The target is an alkyl transferase from a bilaterian animal, or possibly one domain of it. The site is a largely helical surface where aromatic and other hydrophobic side chains mix with lysines and polar residues.

Target sequence: MSWVVDSTLNWFQYAIIKLLKKGHVPKHIAFIMDGNRRYAKRSNAKTIEGHSKGFDKLAETLQWCLDLGVREVTVYAFSIENFKRTEEEVNGLMDLARAKFKRLIEEKDKLNEKGIRIRIIGNIELLPSDLIASFKEAMHITKDNTEGFLNVAFSYTSRDEMVETSRILIDGLRTNKITNEDVTMDLFDKCLYTGTSPEPDLIIRTSGETRLSDFMLVQSKSSFLYFCHKLWPEFTAWNLINAVFAFQYDFYTNEMWRADKSKSLTSAGEAFVNELYSKRDEYIANPQCNLQHGI

Starting design, an 88-residue minibinder with four helices: MEEAFRRLIRRLSSSQPREFARIFEKRASEDDDDDDMDDEDLAVILESFTSAAEDDEEREFLLEFLRELLEEAGGENEVVERYIRRLE

Folding the sequences together gives this model.
Amino acid sequence: MSWVVDSTLNWFQYAIIKLLKKGHVPKHIAFIMDGNRRYAKRSNAKTIEGHSKGFDKLAETLQWCLDLGVREVTVYAFSIENFKRTEEEVNGLMDLARAKFKRLIEEKDKLNEKGIRIRIIGNIELLPSDLIASFKEAMHITKDNTEGFLNVAFSYTSRDEMVETSRILIDGLRTNKITNEDVTMDLFDKCLYTGTSPEPDLIIRTSGETRLSDFMLVQSKSSFLYFCHKLWPEFTAWNLINAVFAFQYDFYTNEMWRADKSKSLTSAGEAFVNELYSKRDEYIANPQCNLQHGI
Amino acid sequence: MEEAFRRLIRRLSSSQPREFARIFEKRASEDDDDDDMDDEDLAVILESFTSAAEDDEEREFLLEFLRELLEEAGGENEVVERYIRRLE
């Protein structure tokens, strides 16, 4: 199935979305797409077929987010903890990712026409080298797009992200690129895998689980959390509409103080971040280049 | 218009929170893939919004929305037309 699909909204769903767009739309939605395995079991299908159906739902949901005017979507596609699954399932998930990213690269003209930039966030060096190369190519061919962002958390946990960020900062201190006074929460945030991505306004998790499962723990500090009982392949436009409405309700009725205090980095902090991002861009542009951190 | 929408959402949550939430919750949990709009569901939603409106700005916001909704329905929908007439 294609990454770029036509909207499946009926006329009433579309009209409701137009209504929601007159209010405050979340700029960044993150999804924990849970329930593919349970869906497959309920349907007497192989686990990988449930994951394939989950991808079809993702493509459909991405188009609904575009219809809503959501500029950025992050999806929890593969946790580092998923390596603990059976070899058959892990290899099946890698093969599915290979096929889907091959298709994504083939569809680059459609993505570039829509202005969608692809980012992979996570410890991708844990993955097979051919998949790393596919991920780098997908990021490279869409790097100049600015109309929308799809962040795919693959080989990701928030704790791994925090450890990698800590290693980056320690290396900066050890090489005298930054000092203790340069290390602030703002510098830490800018060194995360997510880089300049805004924090998610809304996080949706399916299948009835009410926890974050090591997903974006730093970035989610102010996120509205919506927990849906549907298994991910059963997620509907009505489920998305309800989640956005609940977000707007909370946004408009919550009297908590909301000050957007943007803190400037120090000059050394800015230079450090610029160098970090330049190294990440270089890594993406070169299939043979390894990320020079923590080794 | 965001101000009118905000006031309507706040008012709906205090006056008809269960009924409004139940419609979206029912649709969200429905196992049937049939997405056809039920006139009863549409009427409940439109009644909730129109009953919540208290000033001319809110009514004008809703009237504008209903006219857009009618256009999306192909220019004819008895339920939508009824609520347009109510607000006019």
């Amino acid at each position: 199935m294609s990454w770029v699909v036509d909207s499946t909204l009926n006329w009433f769903q579309y009209a409701i979305i137009k209504l929601l767009k007159k209010g405050h739309v979340p700029k960044h939605i993150a999804f924990i797409m849970d329930g593919n395995r349970r869906y497959a079991k309920r349907s007497n299908a192989k686990t990988i077929e449930g994951h394939s159906k989950g991808f079809d739902k993702l493509a459909e949901t991405l188009q609904w987010c575009l219809d809503l005017g959501v500029r950025e979507v992050t999806v929890y596609a593969f946790s580092i903890e998923n390596f603990k699954r059976t070899e058959e399932e892990v290899n099946g998930l890698m093969d599915l990712a290979r096929a889907k990213f091959k298709r994504l690269i083939e569809e680059k003209d459609k993505l570039n026409e829509k202005g969608i930039r692809i980012r992979i966030i996570g410890n991708i060096e844990l993955l097979p080298s051919d998949l790393i190369a596919s991920f780098k190519e997908a990021m490279h061919i869409t790097k100049d797009n600015t109309e929308g962002f799809l962040n795919v958390a693959f080989s990701y946990t928030s704790r791994d992200e925090m450890v990698e960020t800590s290693r980056i900062l320690i290396d900066g201190l050890r090489t005298n690129k930054i000092t203790n006074e340069d290390v602030t929460m703002d510098l830490f945030d800018k060194c995360l895998y997510t880089g300049t991505s805004p924090e998610p306004d809304l996080i949706i998790r399916t299948s009835g689980e009410t926890r974050l499962s090591d997903f974006m723990l730093v970035q989610s500090k102010s996120s509205f959390l919506y927990f849906c009982h549907k298994l991910w392949p059963e997620f509907t436009a009505w489920n998305l509409i309800n989640a956005v409405f609940a977000f707007q309700y909370d946004f408009y009725t919550n009297e908590m103080w909301r000050a957007d205090k943007s803190k400037s980095l120090t000059s050394a902090g800015e230079a450090f971040v610029n160098e970090l991002y330049s190294k990440r861009d270089e890594y993406i542009a070169n299939p043979q280049c390894n990320l020079q951190h923590g080794i | 218009m965001e101000e009118a929408f905000r006031r309507l959402i706040r008012r709906l949550s205090s006056s008809q929170p269960r009924e409004f939430a139940r419609i979206f919750e029912k649709r969200a949990s429905e196992d049937d893939d049939d997405d056809d709009m039920d006139d009863e569901d549409l009427a409940v939603i439109l009644e909730s919004f129109t009953s919540a409106a208290e000033d001319d700005e809110e009514r004008e916001f809703l009237l504008e929305f209903l006219r857009e909704l009618l256009e999306e329905a192909g220019g004819e929908n008895e339920v939508v037309e009824r609520y347009i007439r109510r607000l006019e």

All structures and binding effects here are computed rather than measured. Each mutant is built on the best design so far and compared with it.

Problem: Is predicted binding gained or reduced when the binder takes E to L at position 2, F to I at 5, D to P at 35 and E to S at 68?

Solution: Reduced, so the starting design stays. In that design, E2 and F5 in helix 1 meet target Y252, D35 in helix 3 makes a backbone hydrogen bond with target N10, and E68 in helix 4 forms a salt bridge with target K22. The mutant cannot be placed reliably on the target, so we cannot tell which contacts suffer.

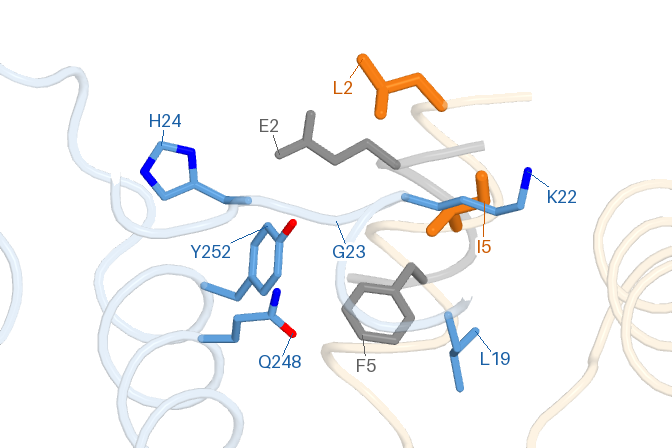
F to I at position 5 and E to L at 2 near target L19, G23, Q248 and Y252, with old side chains gray, new ones orange and target residues blue. Each close-up shows one of several predicted models, with close polar atoms joined by dashes; the text follows the consensus of the predictions, so the two can differ.

Problem: If you try R to Y at position 27, what do you anticipate for binding?

Solution: Essentially no predicted change, and the replacement is dropped. Arginine and tyrosine both rest against target W238 from helix 2, so the ring apparently adds little. New hydrogen bonds from binder D36 to target N10 and W11 bring no evident benefit.

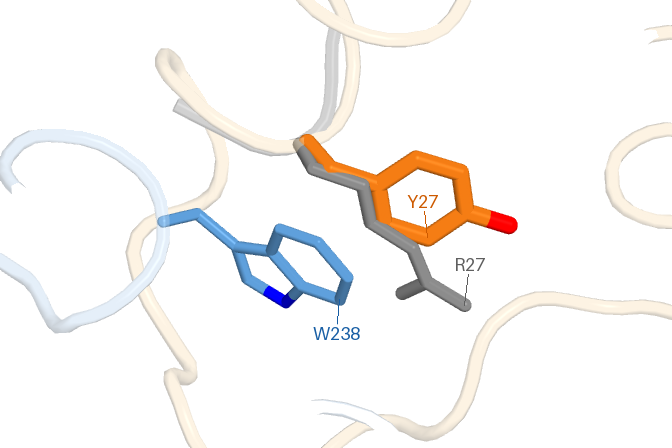
R to Y at position 27, beside target W238.

Problem: Would you call P to V at position 17 a gain or a loss for binding?

Solution: A large predicted gain, and V17 is carried forward. The proline in helix 2 has no lasting contact with the target, whereas valine sits against target F245 and Y249. Covering those rings with a compact hydrophobic group probably helps. Backbone hydrogen bonds also appear from binder L12 to target Y249 and from binder A21 to target N242, suggesting that this whole stretch settles more snugly.

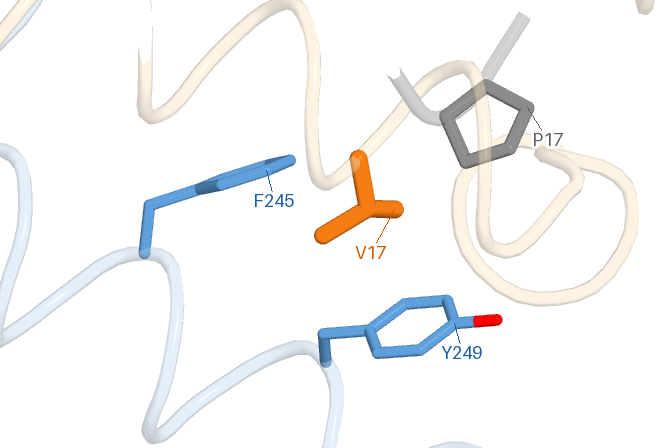
P to V at position 17, beside target F245 and Y249.

Problem: Do V to L at position 17, F to M at 24 and A to S at 73 leave binding unchanged?

Solution: No, predicted binding falls sharply, and the mutant is discarded. Binder L17 and S73 keep their positions' partners, but M24 in helix 2 loses the phenylalanine's contact with target I241. Both recently gained backbone hydrogen bonds vanish too. The missing ring or the bulkier leucine may unsettle helix 2, though their effects cannot be separated.

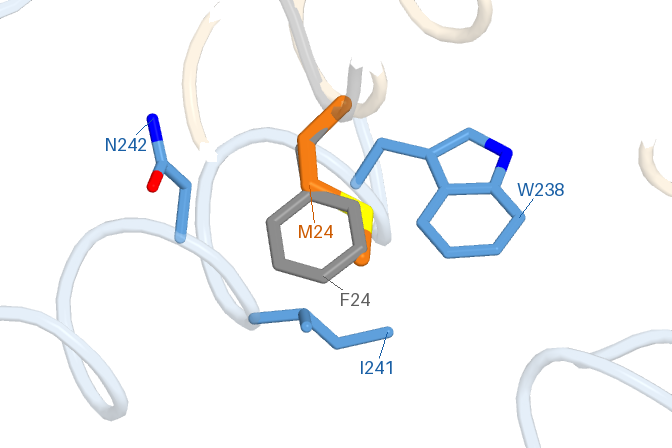
F to M at position 24, with target W238, I241 and N242.

Problem: Is binding gained or reduced with L to I at position 12, F to S at 24 and E to I at 72?

Solution: Greatly reduced in the prediction, so none is kept. Binder I12, in a loop, adds contact with target F245, and binder I72 adds target A15. However, serine at 24 reaches only target W238, giving up I241 and N242. Both mutants lacking binder F24 fare badly, which suggests that its broad ring matters.

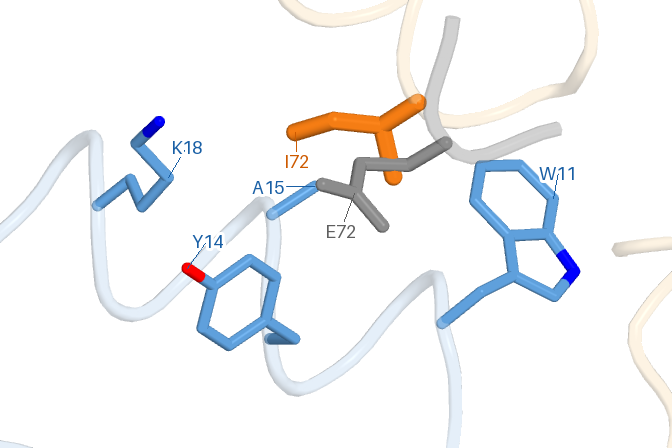
E to I at position 72, with target W11, Y14, A15 and K18.

Problem: What would you expect for binding if you tried F to Y at position 5?

Solution: A predicted improvement, and Y5 joins the design. The ring keeps its place against target L19, G23, Q248 and Y252, and now also hydrogen bonds to Q248. Tyrosine's hydroxyl seems to supply a polar partner without sacrificing any packing.

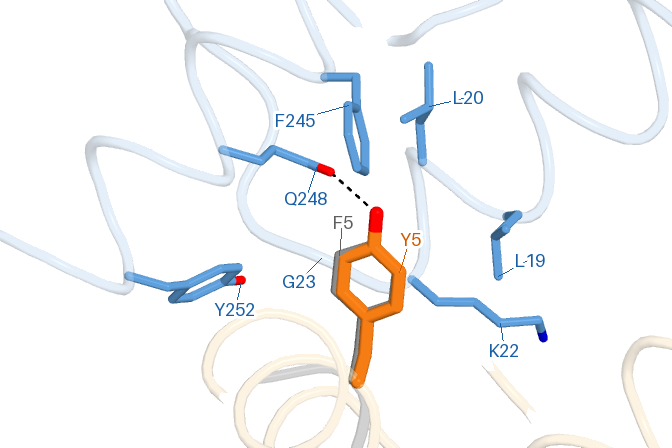
F to Y at position 5, with target L19, G23, Q248 and Y252.

Problem: In your view, is Y to P at position 5, with R to K at 6, D to E at 33 and E to K at 68, a gain or a loss?

Solution: A large predicted loss, and the mutant is set aside. Binder P5 touches only target K22, surrendering the tyrosine's contacts, and proline may also distort helix 1. Binder K68 loses the salt bridge to target K22, as expected of a charge reversal. The other replacements look milder: binder K6 still pairs with target E255, and loop position 33 only grazed the target before.

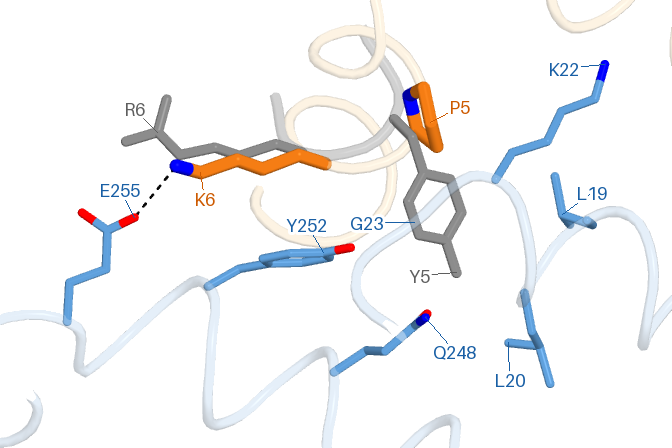
Y to P at position 5 and R to K at 6, with target K22, Q248, Y252 and E255.

Problem: Does binding stay the same with F to I at position 20, D to E at 35 and D to N at 38?

Solution: Yes, predicted binding is about the same, and the best design so far stands. Binder I20 still meets target F245. In helix 3, position 35 lets go of target W11 while position 38 picks up target F12, so gains and losses may cancel.

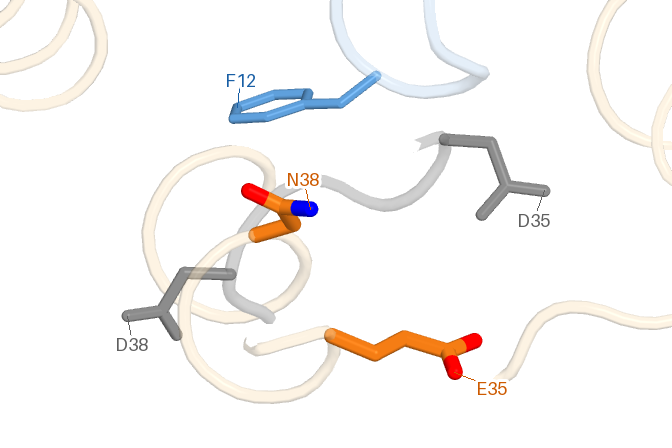
D to E at position 35 and D to N at 38 near target F12, with the old binder laid onto the new pose.

Problem: Is binding gained or reduced with Y to W at position 5, I to S at 9, A to N at 28 and F to Y at 65?

Solution: Sharply reduced, by prediction, and nothing carries forward. Binder I9 in helix 1 lies against target F245, Y249 and Y252, whereas serine merely brushes Y249. Binder W5 keeps the hydrogen bond to target Q248 but leaves G23, and binder N28 loses a backbone bond to target K230. Thinner packing along helix 1 plausibly outweighs the new hydrogen bond from binder Y65 to the backbone of target A15.

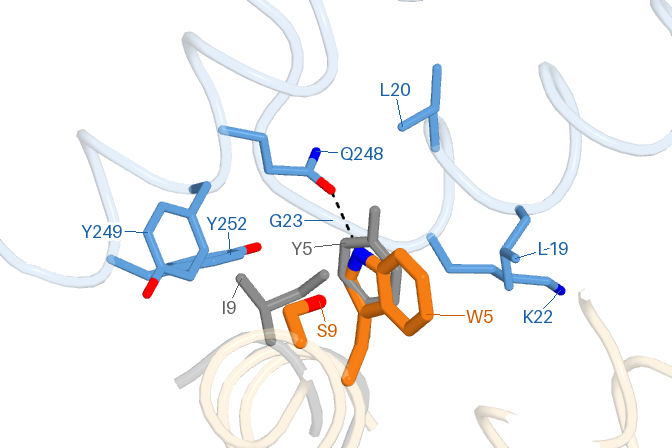
Y to W at position 5 and I to S at 9, with target L19, Q248, Y249 and Y252.

Problem: If you try E to D at position 72, what outcome do you anticipate?

Solution: Essentially no change in predicted binding, so E72 stays. The shorter acid in helix 4 preserves the salt bridge with target K18 but leaves target Y14. Elsewhere, binder E68 loses its bridge to target K22 and binder E25 gains a hydrogen bond to target N239, perhaps an even trade.

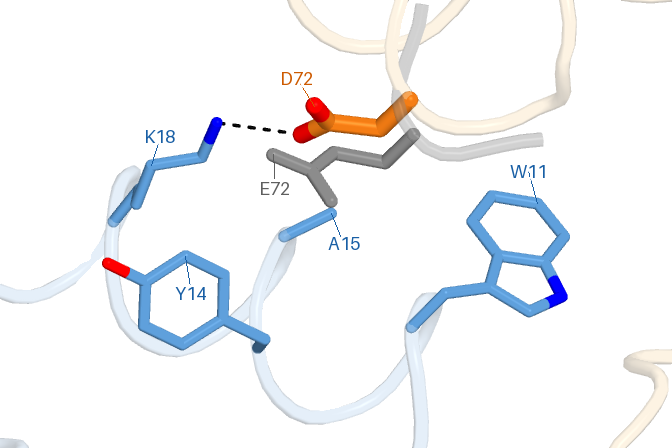
E to D at position 72, with target W11, Y14, A15 and K18.

Problem: Would you judge A to S at position 21, R to L at 27 and E to D at 72 a gain or a loss?

Solution: A predicted gain, and all three are kept. In helix 2, S21 hydrogen bonds to target N242, where alanine could offer only its backbone, and L27 gives target W238 a wholly hydrophobic neighbor. Binder D72 holds target K18 and touches W11. Since D72 alone makes little difference, the helix 2 pair is the likelier source, though neither is tested separately.

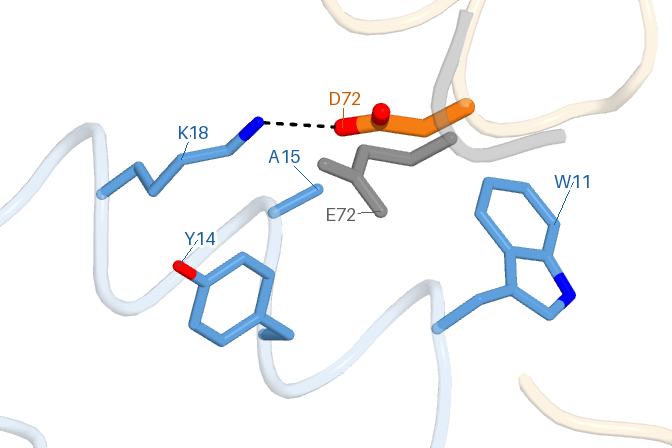
E to D at position 72 in this mutant, near target W11, Y14 and K18.

Problem: Does D to N at position 38 leave binding unchanged?

Solution: Yes, the prediction hardly moves, and D38 remains. Neither side chain makes a stable target contact from this spot in helix 3, which may be why removing the charge matters so little.

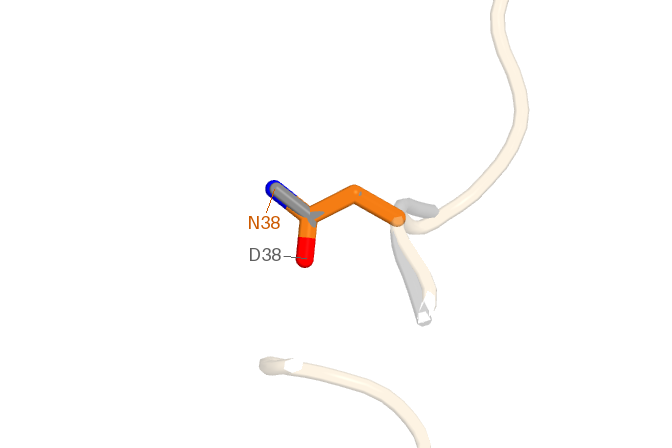
D to N at position 38, with no target residue near enough to draw.

Problem: Is binding gained or reduced with S to R at position 13, L to V at 27 and M to V at 37?

Solution: Predicted binding is reduced, so the mutant is dropped. Binder loop position 13 still only skims target Y249, V27 still meets target W238, and V37 touches W238 as well as target F12. Binder F24 does lose contact with target F245, but the contacts offer no clear explanation.

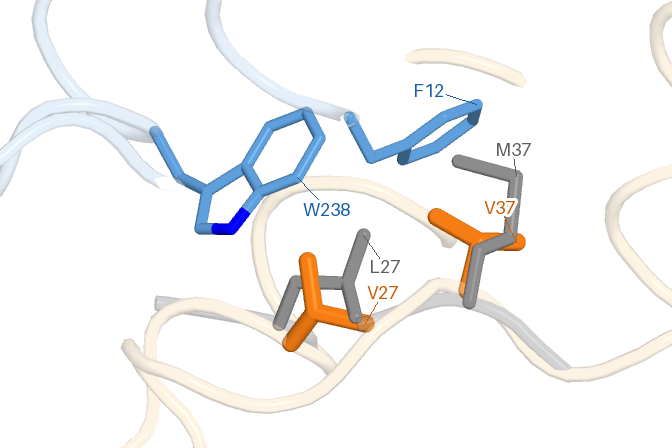
M to V at position 37 and L to V at 27, with target F12 and W238.

Problem: What do you anticipate from D to E at position 35, M to R at 37, D to Q at 39 and A to L at 73?

Solution: A predicted improvement, and all four are kept. In helix 3, positions 35 and 39 go from no steady contact to lying against target W11, with E35 also hydrogen bonding to it. Binder L73 offers the same tryptophan a larger hydrophobic surface than alanine. Binder R37 gives up target F12, but binder L27 now reaches it. Enclosing W11 probably drives the gain, although no single replacement can take the credit.

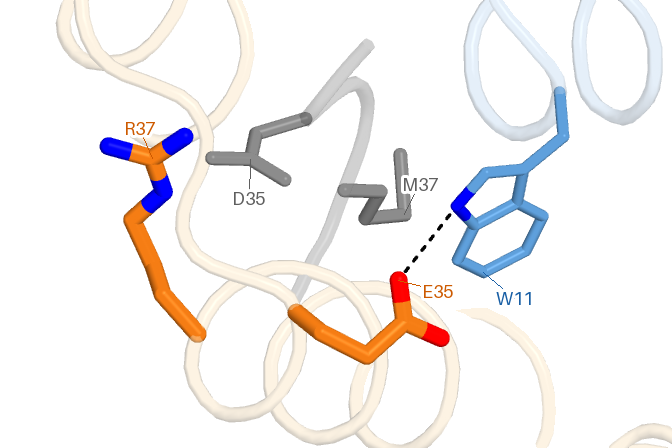
D to E at position 35 and M to R at 37 near target W11, with the old binder laid onto the new pose.

That mutant is the best overall, with a confidently modelled interface and far better predicted binding than the start.

Final sequence: MEEAYRRLIRRLSSSQVREFSRIFEKLASEDDDDEDRDQEDLAVILESFTSAAEDDEEREFLLEFLRELLEDLGGENEVVERYIRRLE

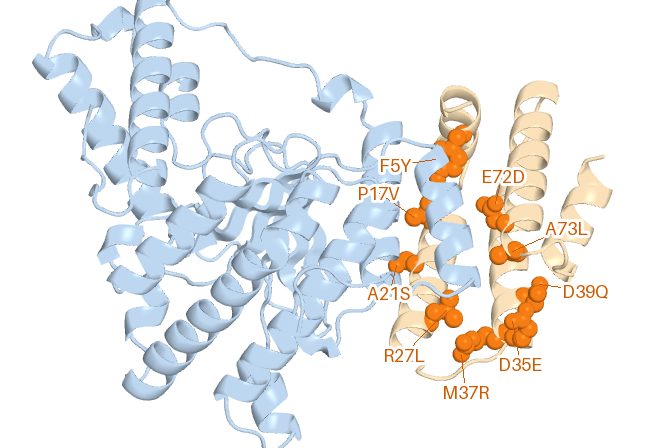
The final complex, with the target pale blue, the binder pale orange and side chains that differ from the start as orange spheres.

So what does this target want? The predictions favor hydrophobic cover for target F245, Y249 and Y252, supplied by binder I9, V17 and F20, with valine at 17 the best supported. They also favor tyrosine at binder position 5, which both packs and hydrogen bonds to target Q248. Evidence from combined replacements points to a large ring at binder position 24, a small hydrogen-bonding side chain at 21 for target N242, and leucine at 27 for target W238 and F12.

Across the site, the favored design surrounds target W11 with binder E35, Q39 and L73, and answers target K22 and K18 with acids at binder positions 68 and 72. The predictions argue against proline at binder position 5, serine at 9 or 24, and lysine at 68, though each appears only alongside other replacements. Above all, they favor keeping the target's aromatic rings covered and adding hydrogen bonds where these cost no packing.